Designing a minibinder against a Cellulomonas thioredoxin family protein

The target is a thioredoxin family protein from Cellulomonas, or possibly one domain of it: MLEIPGATTGAPIPRVTVVRSPACHLCDSALQTLGRLREVVALDVEVLEIGSEQGARLVAEHRPPMSPLVLLDDAFVSSGKLRVGHLIDLLRERGSDVHLAAVR

The starting binder is a helical protein of 67 residues: MRRLAEKAYKKYKKIFPRYAKAGEGEEGLKVLVDLAKKDIPELRKYSDNDLIDMLADAWQDDQERNN

The two are predicted to dock like this:
Amino acid sequence: MLEIPGATTGAPIPRVTVVRSPACHLCDSALQTLGRLREVVALDVEVLEIGSEQGARLVAEHRPPMSPLVLLDDAFVSSGKLRVGHLIDLLRERGSDVHLAAVR
Amino acid sequence: MRRLAEKAYKKYKKIFPRYAKAGEGEEGLKVLVDLAKKDIPELRKYSDNDLIDMLADAWQDDQERNN
């Protein structure tokens, strides 16, 4: 007896990709900031090590001056200290619902 | 600390582009911290991580102003 599961649909959740280095203070800070942002914005956060195959490929593609490399989907957001206001602006341009209290 | 860190950045910023081009920007910031603490003794009381934050901020602001 086979059951056909119901289809589940929804708008794609924005993906933030963080390519981090080991022992990286700016990486830790960015991830803490993204953790707080996830409390008020639907985000899928993917963390890659810079030494991983996919991480290295993204670094070769974007050539960031320092870790972490932060992308929104496939678009460059930042390298180094994460500027959360810029990320929020990009999310709003895509129609994401961002609570103003999280910005302030 | 921010004003002093920005002073150090402006004095030593020319060494940073080589590190940034190689993708070694945090290593470059650590070099700037060492130079800053040598040149500006008041900065020695702050942690290296705090200075890294301030120097990264200064560099990124500089890039935004020049773009």

The site includes a largely nonpolar patch, formed by the target's Cys24, His25, Leu26, Pro65 and Met66, and the positively charged target residues Lys81 and Arg83. Structures and outcomes are all computed rather than measured, with shifts in binding reflecting how a model rates each variant's interface.

Each trial alters the parent, meaning the best design so far, which stays in place unless a variant beats it. Residues belong to the binder unless identified as the target's.

Trial 1. Problem: Should the variant with Asn49 to Ser, Trp59 to Tyr and Gln60 to Tyr be considered a downgrade from the parent? Solution: Yes, a large predicted downgrade. In the parent's fourth helix, Asn49 rests on target His25, Trp59 covers target Pro65 and Met66, and Gln60 hydrogen-bonds to the backbone of target Lys81. The variant cannot be placed reliably, perhaps because it gives up both a broad ring and a bonding amide.

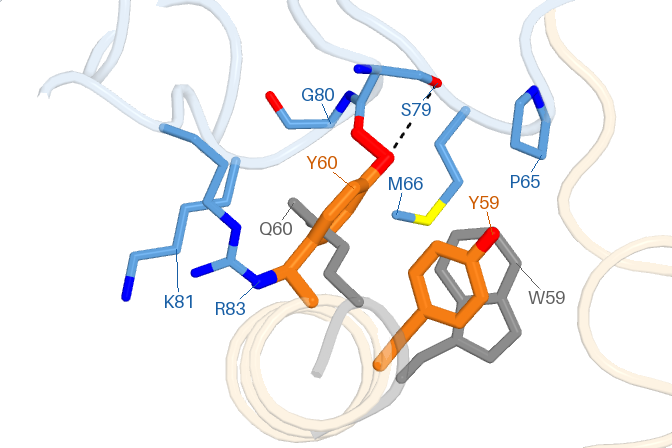
Gln60 to Tyr and Trp59 to Tyr, with old side chains gray, new ones orange and target residues, including Pro65, Met66 and Lys81, blue. These views use one predicted model apiece and draw its polar contacts as dashes; a bond that most other predictions lack is treated as absent in the text.

Trial 2. Problem: Frankly, are Ile52 to Pro and Asp57 to Glu bad news for binding? Solution: Yes, predicted binding suffers badly. The parent's Ile52 lies against target Leu26, while Asp57 forms salt bridges with target Lys81 and Arg83. No dependable complex emerges. Proline, which lacks a backbone hydrogen-bond donor, may disrupt the fourth helix.

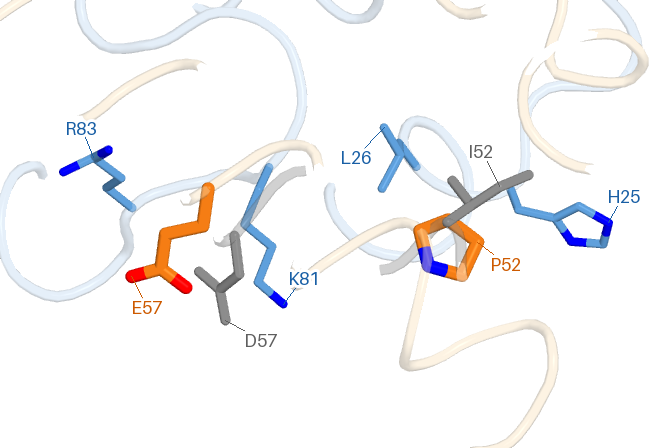
Asp57 to Glu and Ile52 to Pro, with target His25, Leu26, Lys81 and Arg83.

Trial 3. Problem: Should I expect Phe16 to Met, Ala56 to Tyr and Asp61 to Trp to leave binding intact, or change it? Solution: Expect a large change for the worse. In the parent, Phe16 touches target Met66, Ala56 meets target Leu26, and Asp61 pairs with target Arg83. The variant's placement is uncertain, but crowding at position 56 and the lost charge are plausible causes.

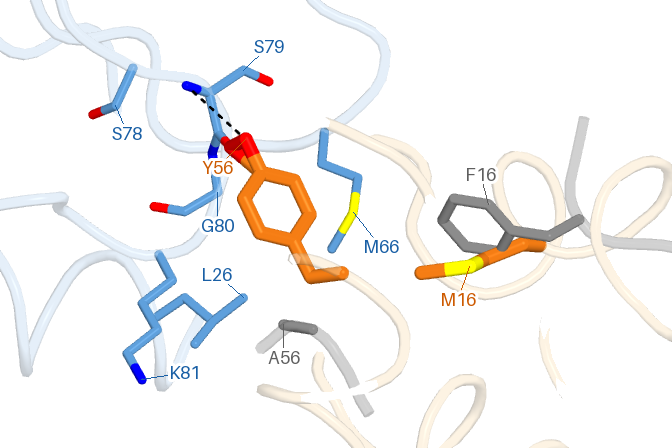
Ala56 to Tyr and Phe16 to Met, with target Leu26, Met66 and Lys81.

Trial 4. Problem: Do Ala20 to Trp and Ile52 to Met amount to a downgrade? Solution: Yes, a predicted downgrade. Ala20, in the first helix, sits against target Pro65, and Ile52 against target Leu26. Tryptophan may be too bulky, or flexible methionine may fit less snugly, though there is no trustworthy arrangement to check.

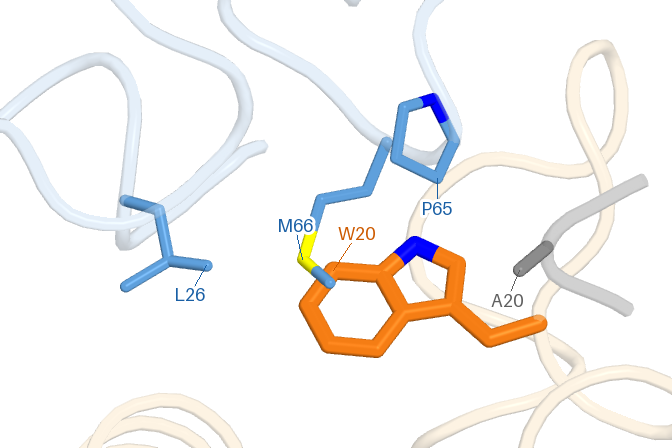
Ala20 to Trp, overlaid on the parent's pose, with target Leu26, Pro65 and Met66.

Trial 5. Problem: Honestly, are Ala20 to Ile and Glu24 to Arg bad news? Solution: No, good news: predicted binding rises. Ile20 keeps the nonpolar contact with target Pro65, which loop residue 24 only grazes before and after. Glu26 gains a hydrogen bond to the backbone of target Ser67, while Phe16 leaves target Met66. Neither change can be credited alone, and both pass into the new parent.

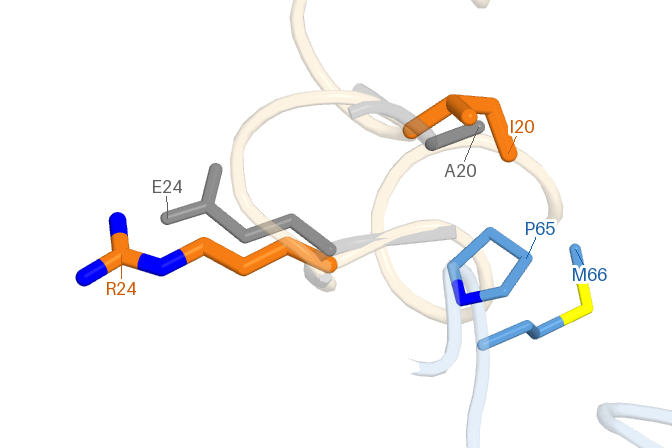
Ala20 to Ile and Glu24 to Arg, with target Pro65 and Met66.

Trial 6. Problem: Will Gly25 to Lys, Ala56 to Ser and Asp57 to Phe preserve binding, or alter it? Solution: Alter it, much for the worse in the prediction. The parent's Gly25 makes a backbone-to-backbone hydrogen bond with target Pro65, an approach that a side chain might obstruct. The variant also adds polarity where Ala56 meets target Leu26 and removes the acid facing target Lys81 and Arg83. Its own contacts are unresolved.

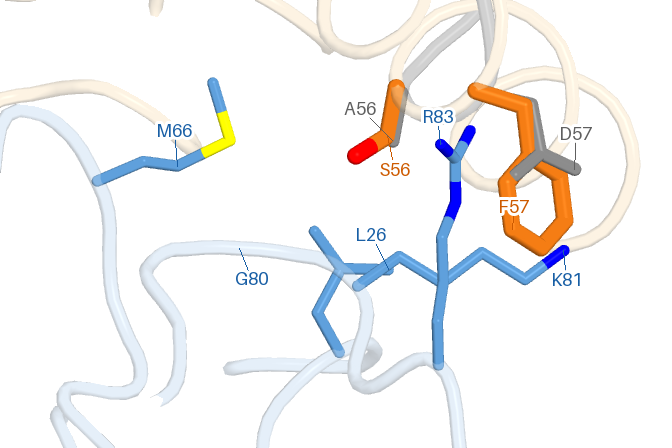
Asp57 to Phe and Ala56 to Ser, overlaid on the parent's pose, with target Leu26, Lys81 and Arg83.

Trial 7. Problem: Is the variant with Asp53 to Thr, Ala56 to Arg and Asp61 to Gln a step down? Solution: Yes, a long step down in modelled binding. The parent's Asp53 hydrogen-bonds to target His25, and Asp61 pairs with target Arg83. No convincing complex forms. Removing these acids and putting arginine beside target Leu26 probably suits neither the site's charge nor its shape.

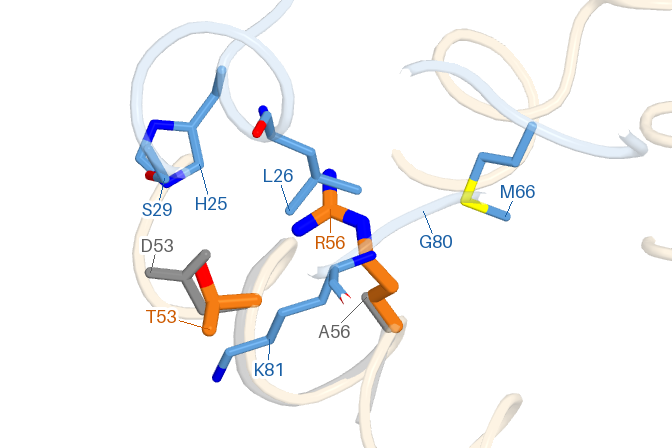
Asp53 to Thr and Ala56 to Arg, overlaid on the parent's pose, with target His25, Leu26 and Lys81.

Trial 8. Problem: Plainly put, are Phe16 to Leu and Ile20 to Ala bad news? Solution: No, very good news: predicted binding rises sharply. Position 16 has no lasting target contact either way, and position 20 stays on target Pro65, so local contacts do not explain the gain. Elsewhere, Glu26 trades its bond to the backbone of target Ser67 for one to that of target His25 and settles against target Cys24 and His25, suggesting better seating. This variant becomes the parent.

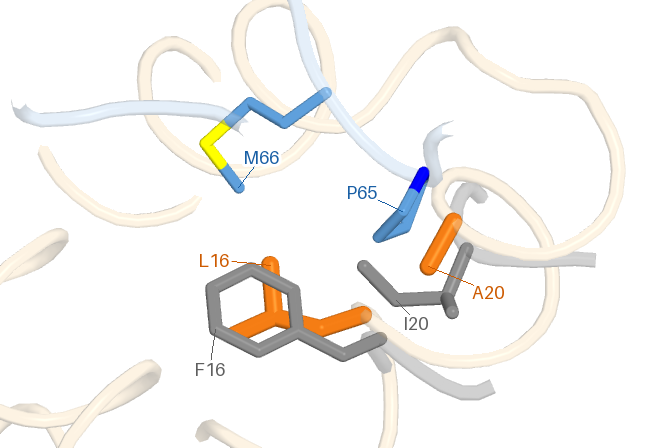
Ile20 to Ala and Phe16 to Leu, with target Pro65 and Met66.

Trial 9. Problem: Should I expect binding to hold steady or shift with Asn49 to Leu, Gln60 to Tyr and Glu64 to Gln? Solution: Expect a large shift for the worse. Leu49 still touches target His25, but Tyr60 leans on target Arg83 and loses glutamine's hydrogen bond to the backbone of target Lys81. Neutral Gln64 drops the salt bridge to target Arg83, and Asp57 loses its backbone hydrogen bond to that residue. The thinner polar network probably accounts for the decline.

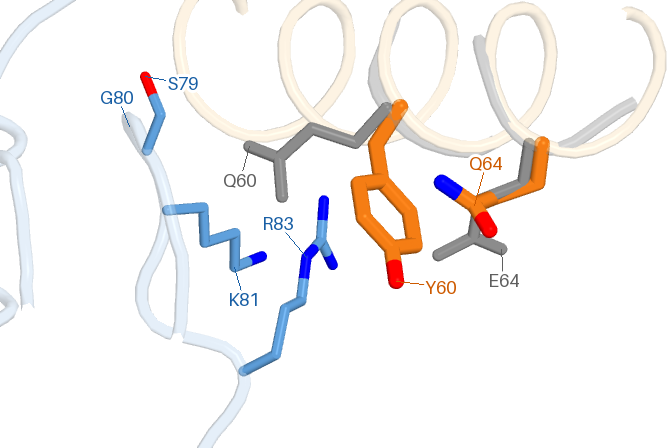
Gln60 to Tyr and Glu64 to Gln, with target Lys81 and Arg83.

Trial 10. Problem: Should Ile52 to Lys, Gln60 to Asn and Asp61 to Pro count as a downgrade? Solution: Yes, a severe computed downgrade. With no reliable placement, the reasons are conjecture. Lysine brings charge where isoleucine meets target His25 and Leu26, shorter asparagine may not reach the backbone of target Lys81, and proline removes a salt bridge to target Arg83 while possibly bending the helix.

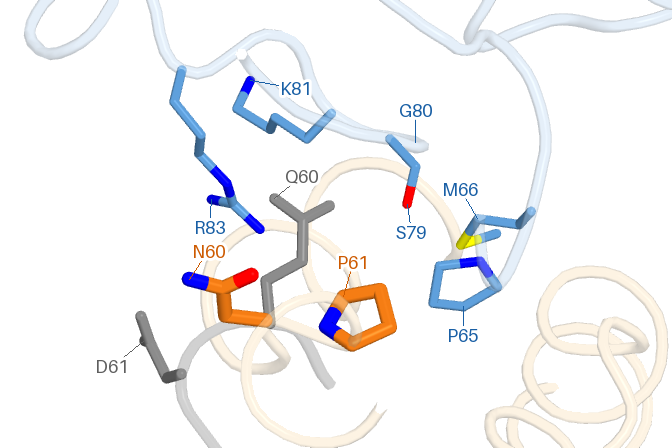
Gln60 to Asn and Asp61 to Pro, with target Met66, Lys81 and Arg83.

Trial 11. Problem: Candidly, are Lys30 to Arg and Ile52 to Glu bad news? Solution: Yes, predicted binding suffers. Lys30 hydrogen-bonds to the backbone of target Ala23, which Arg30 merely brushes. Glu52 stays on target His25 but loses isoleucine's contact with target Leu26, plausibly because a carboxylate is a poor partner for leucine.

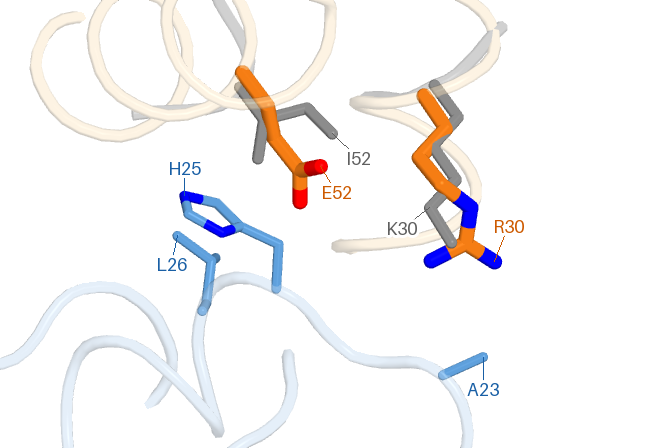
Ile52 to Glu and Lys30 to Arg, with target Ala23, His25 and Leu26.

Trial 12. Problem: Should I expect Lys30 to Arg, Asp34 to Lys and Asp57 to Glu to leave binding intact, or change it? Solution: Expect a change for the better. Arg30 gives up the bond to target Ala23, and position 34 still has no stable contact. Glu57 lies along target Lys81 without aspartate's salt bridges. Meanwhile Asp53 reaches target Lys81, and Ala56 and Gln60 meet target Met66 as Leu29 leaves it. This repacking may outweigh the lost bonds. All three changes enter the new parent.

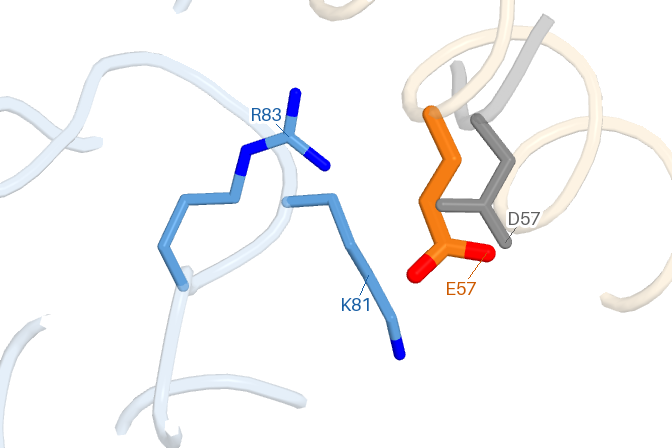
Asp57 to Glu, with target Lys81 and Arg83.

Trial 13. Problem: Is the variant with Glu26 to Met and Ala56 to Trp a downgrade? Solution: Yes, a large one by prediction. The parent's Glu26 accepts hydrogen bonds from the backbone of target His25 and Leu26, a role methionine is ill equipped for. Tryptophan probably overfills alanine's space against target Leu26 and Met66, although the variant's position is uncertain.

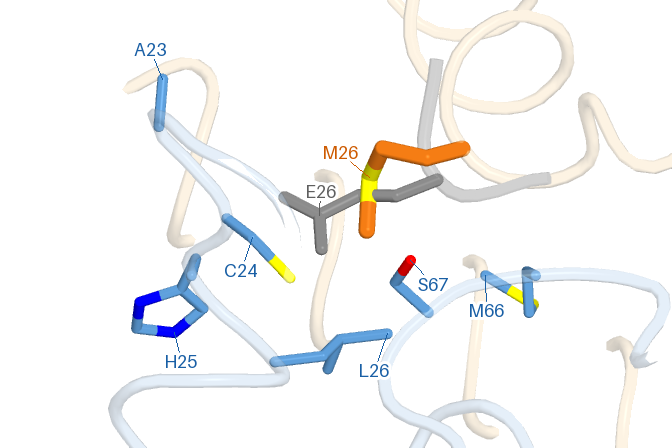
Glu26 to Met, with target Cys24, His25 and Leu26.

Trial 14. Problem: Frankly, do Lys38 to Arg, Ala56 to Phe and Gln60 to Leu spell trouble? Solution: Yes, modelled binding falls steeply. Lys38 has no regular target partner, so suspicion rests on the other changes. Phenylalanine may crowd target Leu26 and Met66, and leucine's side chain cannot reproduce glutamine's hydrogen bonds to the backbone of target Ser79 and Lys81. No credible complex is available to confirm this.

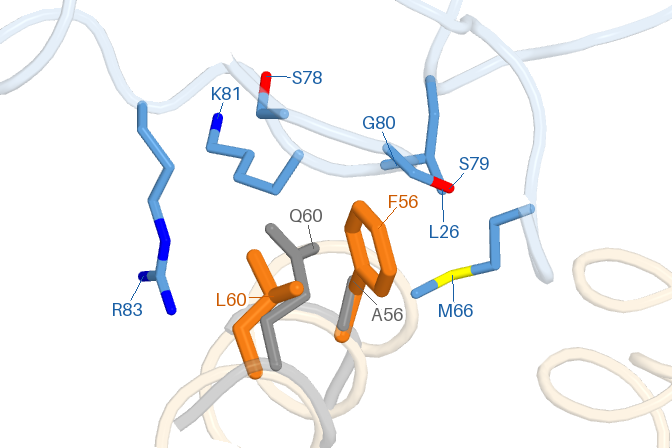
Gln60 to Leu and Ala56 to Phe, overlaid on the parent's pose, with target Leu26, Met66, Ser79 and Lys81.

Trial 15. Problem: Will Gly25 to Val and Glu26 to Phe leave binding as it is, or move it? Solution: Move it, with a large predicted loss. In the parent, these second-helix neighbours grip the target's backbone at Pro65, His25 and Leu26. The variant finds no clear seat, perhaps because valine blocks the close approach and phenylalanine lacks the bonding carboxylate.

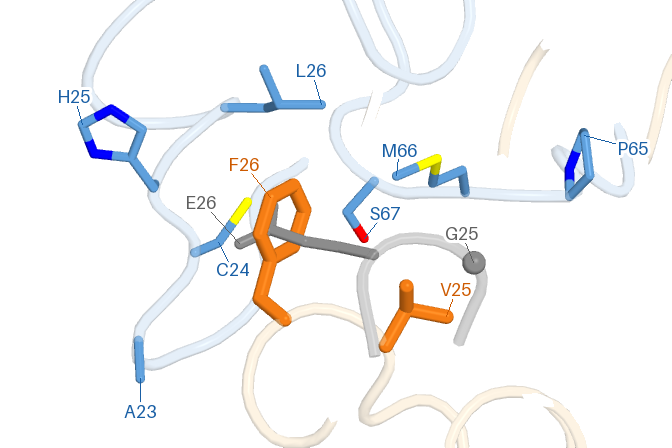
Glu26 to Phe and Gly25 to Val, with target His25, Leu26 and Pro65.

Trial 16. Problem: Should Gly25 to Ala and Glu57 to Asp be considered a downgrade? Solution: Yes, a large predicted downgrade. Ala25 touches target Met66 but loses the backbone bond to target Pro65. Asp57 regains its bonds to target Arg83, yet packing is lost between Glu26 and target Leu26, and between Ala56 and target Met66. Since earlier parents accommodate Asp57, the added methyl at position 25 is the likelier cause.

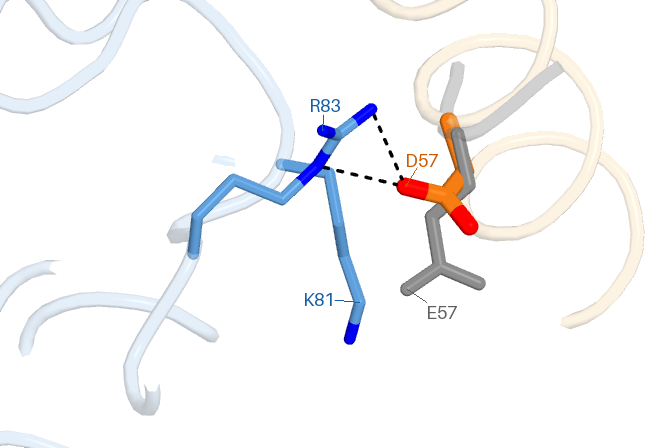
Glu57 to Asp, with target Lys81 and Arg83.

Trial 17. Problem: Honestly, are Ala20 to Ile, Glu57 to Asp and Gln60 to Arg bad news? Solution: No, neutral news: predicted binding is about the same. Ile20 extends from target Pro65 to target Met66, and Asp57 adds a salt bridge with target Lys81. Arg60 keeps the bonds to the backbone of target Ser79 and Lys81 but brings like charge near target Arg83, whose salt bridge with Asp61 disappears. Gains and losses seem to cancel, and the parent stays.

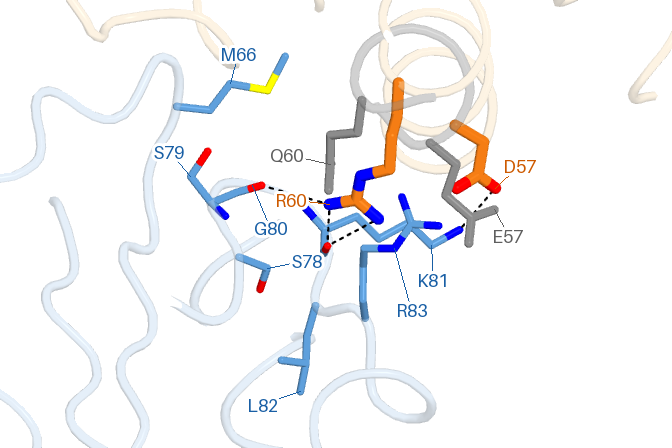
Gln60 to Arg and Glu57 to Asp, with target Ser79, Lys81 and Arg83.

The best design overall is the variant from trial 12: MRRLAEKAYKKYKKILPRYAKAGRGEEGLRVLVKLAKKDIPELRKYSDNDLIDMLAEAWQDDQERNN

It carries Phe16 to Leu, Glu24 to Arg, Lys30 to Arg, Asp34 to Lys and Asp57 to Glu, with position 20 back at alanine. Its interface is confidently modelled, and its predicted binding is far better than the starting design's.

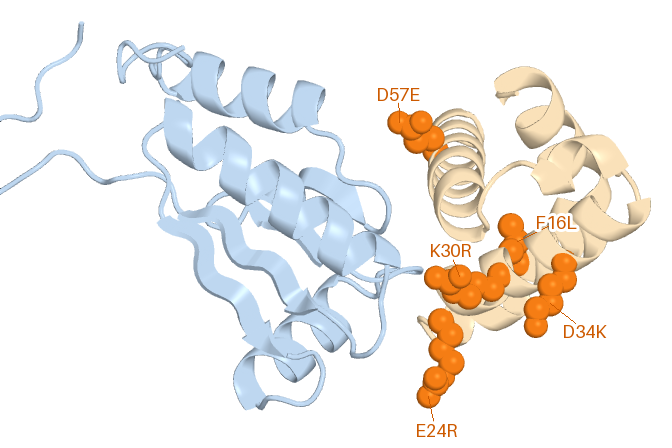
The final complex, with the target pale blue, the binder pale orange and side chains that differ from the start as orange spheres.

What does this target want from a binder? Every trial combines changes, so preferences at single positions are inferences. In the second helix, the predictions favor Gly25 for a close approach to target Pro65, and Glu26 for bonding to the backbone of target His25 and Leu26. They favor nonpolar side chains over the nonpolar patch: Ile52 on target Leu26, small Ala56 against target Leu26 and Met66, Trp59 on target Met66, and alanine or isoleucine at position 20 on target Pro65.

Among polar contacts, they favor Asn49 and Asp53 beside target His25, a long hydrogen-bond donor such as Gln60 for the backbone of target Ser79 and Lys81, an acid at position 57 beside target Lys81, and Asp61 and Glu64 facing target Arg83. They argue against any side chain at position 25, a nonpolar residue at 26, charge at 52, anything larger than alanine at 56, proline in the fourth helix, and removing the acids that face the target's positive charges.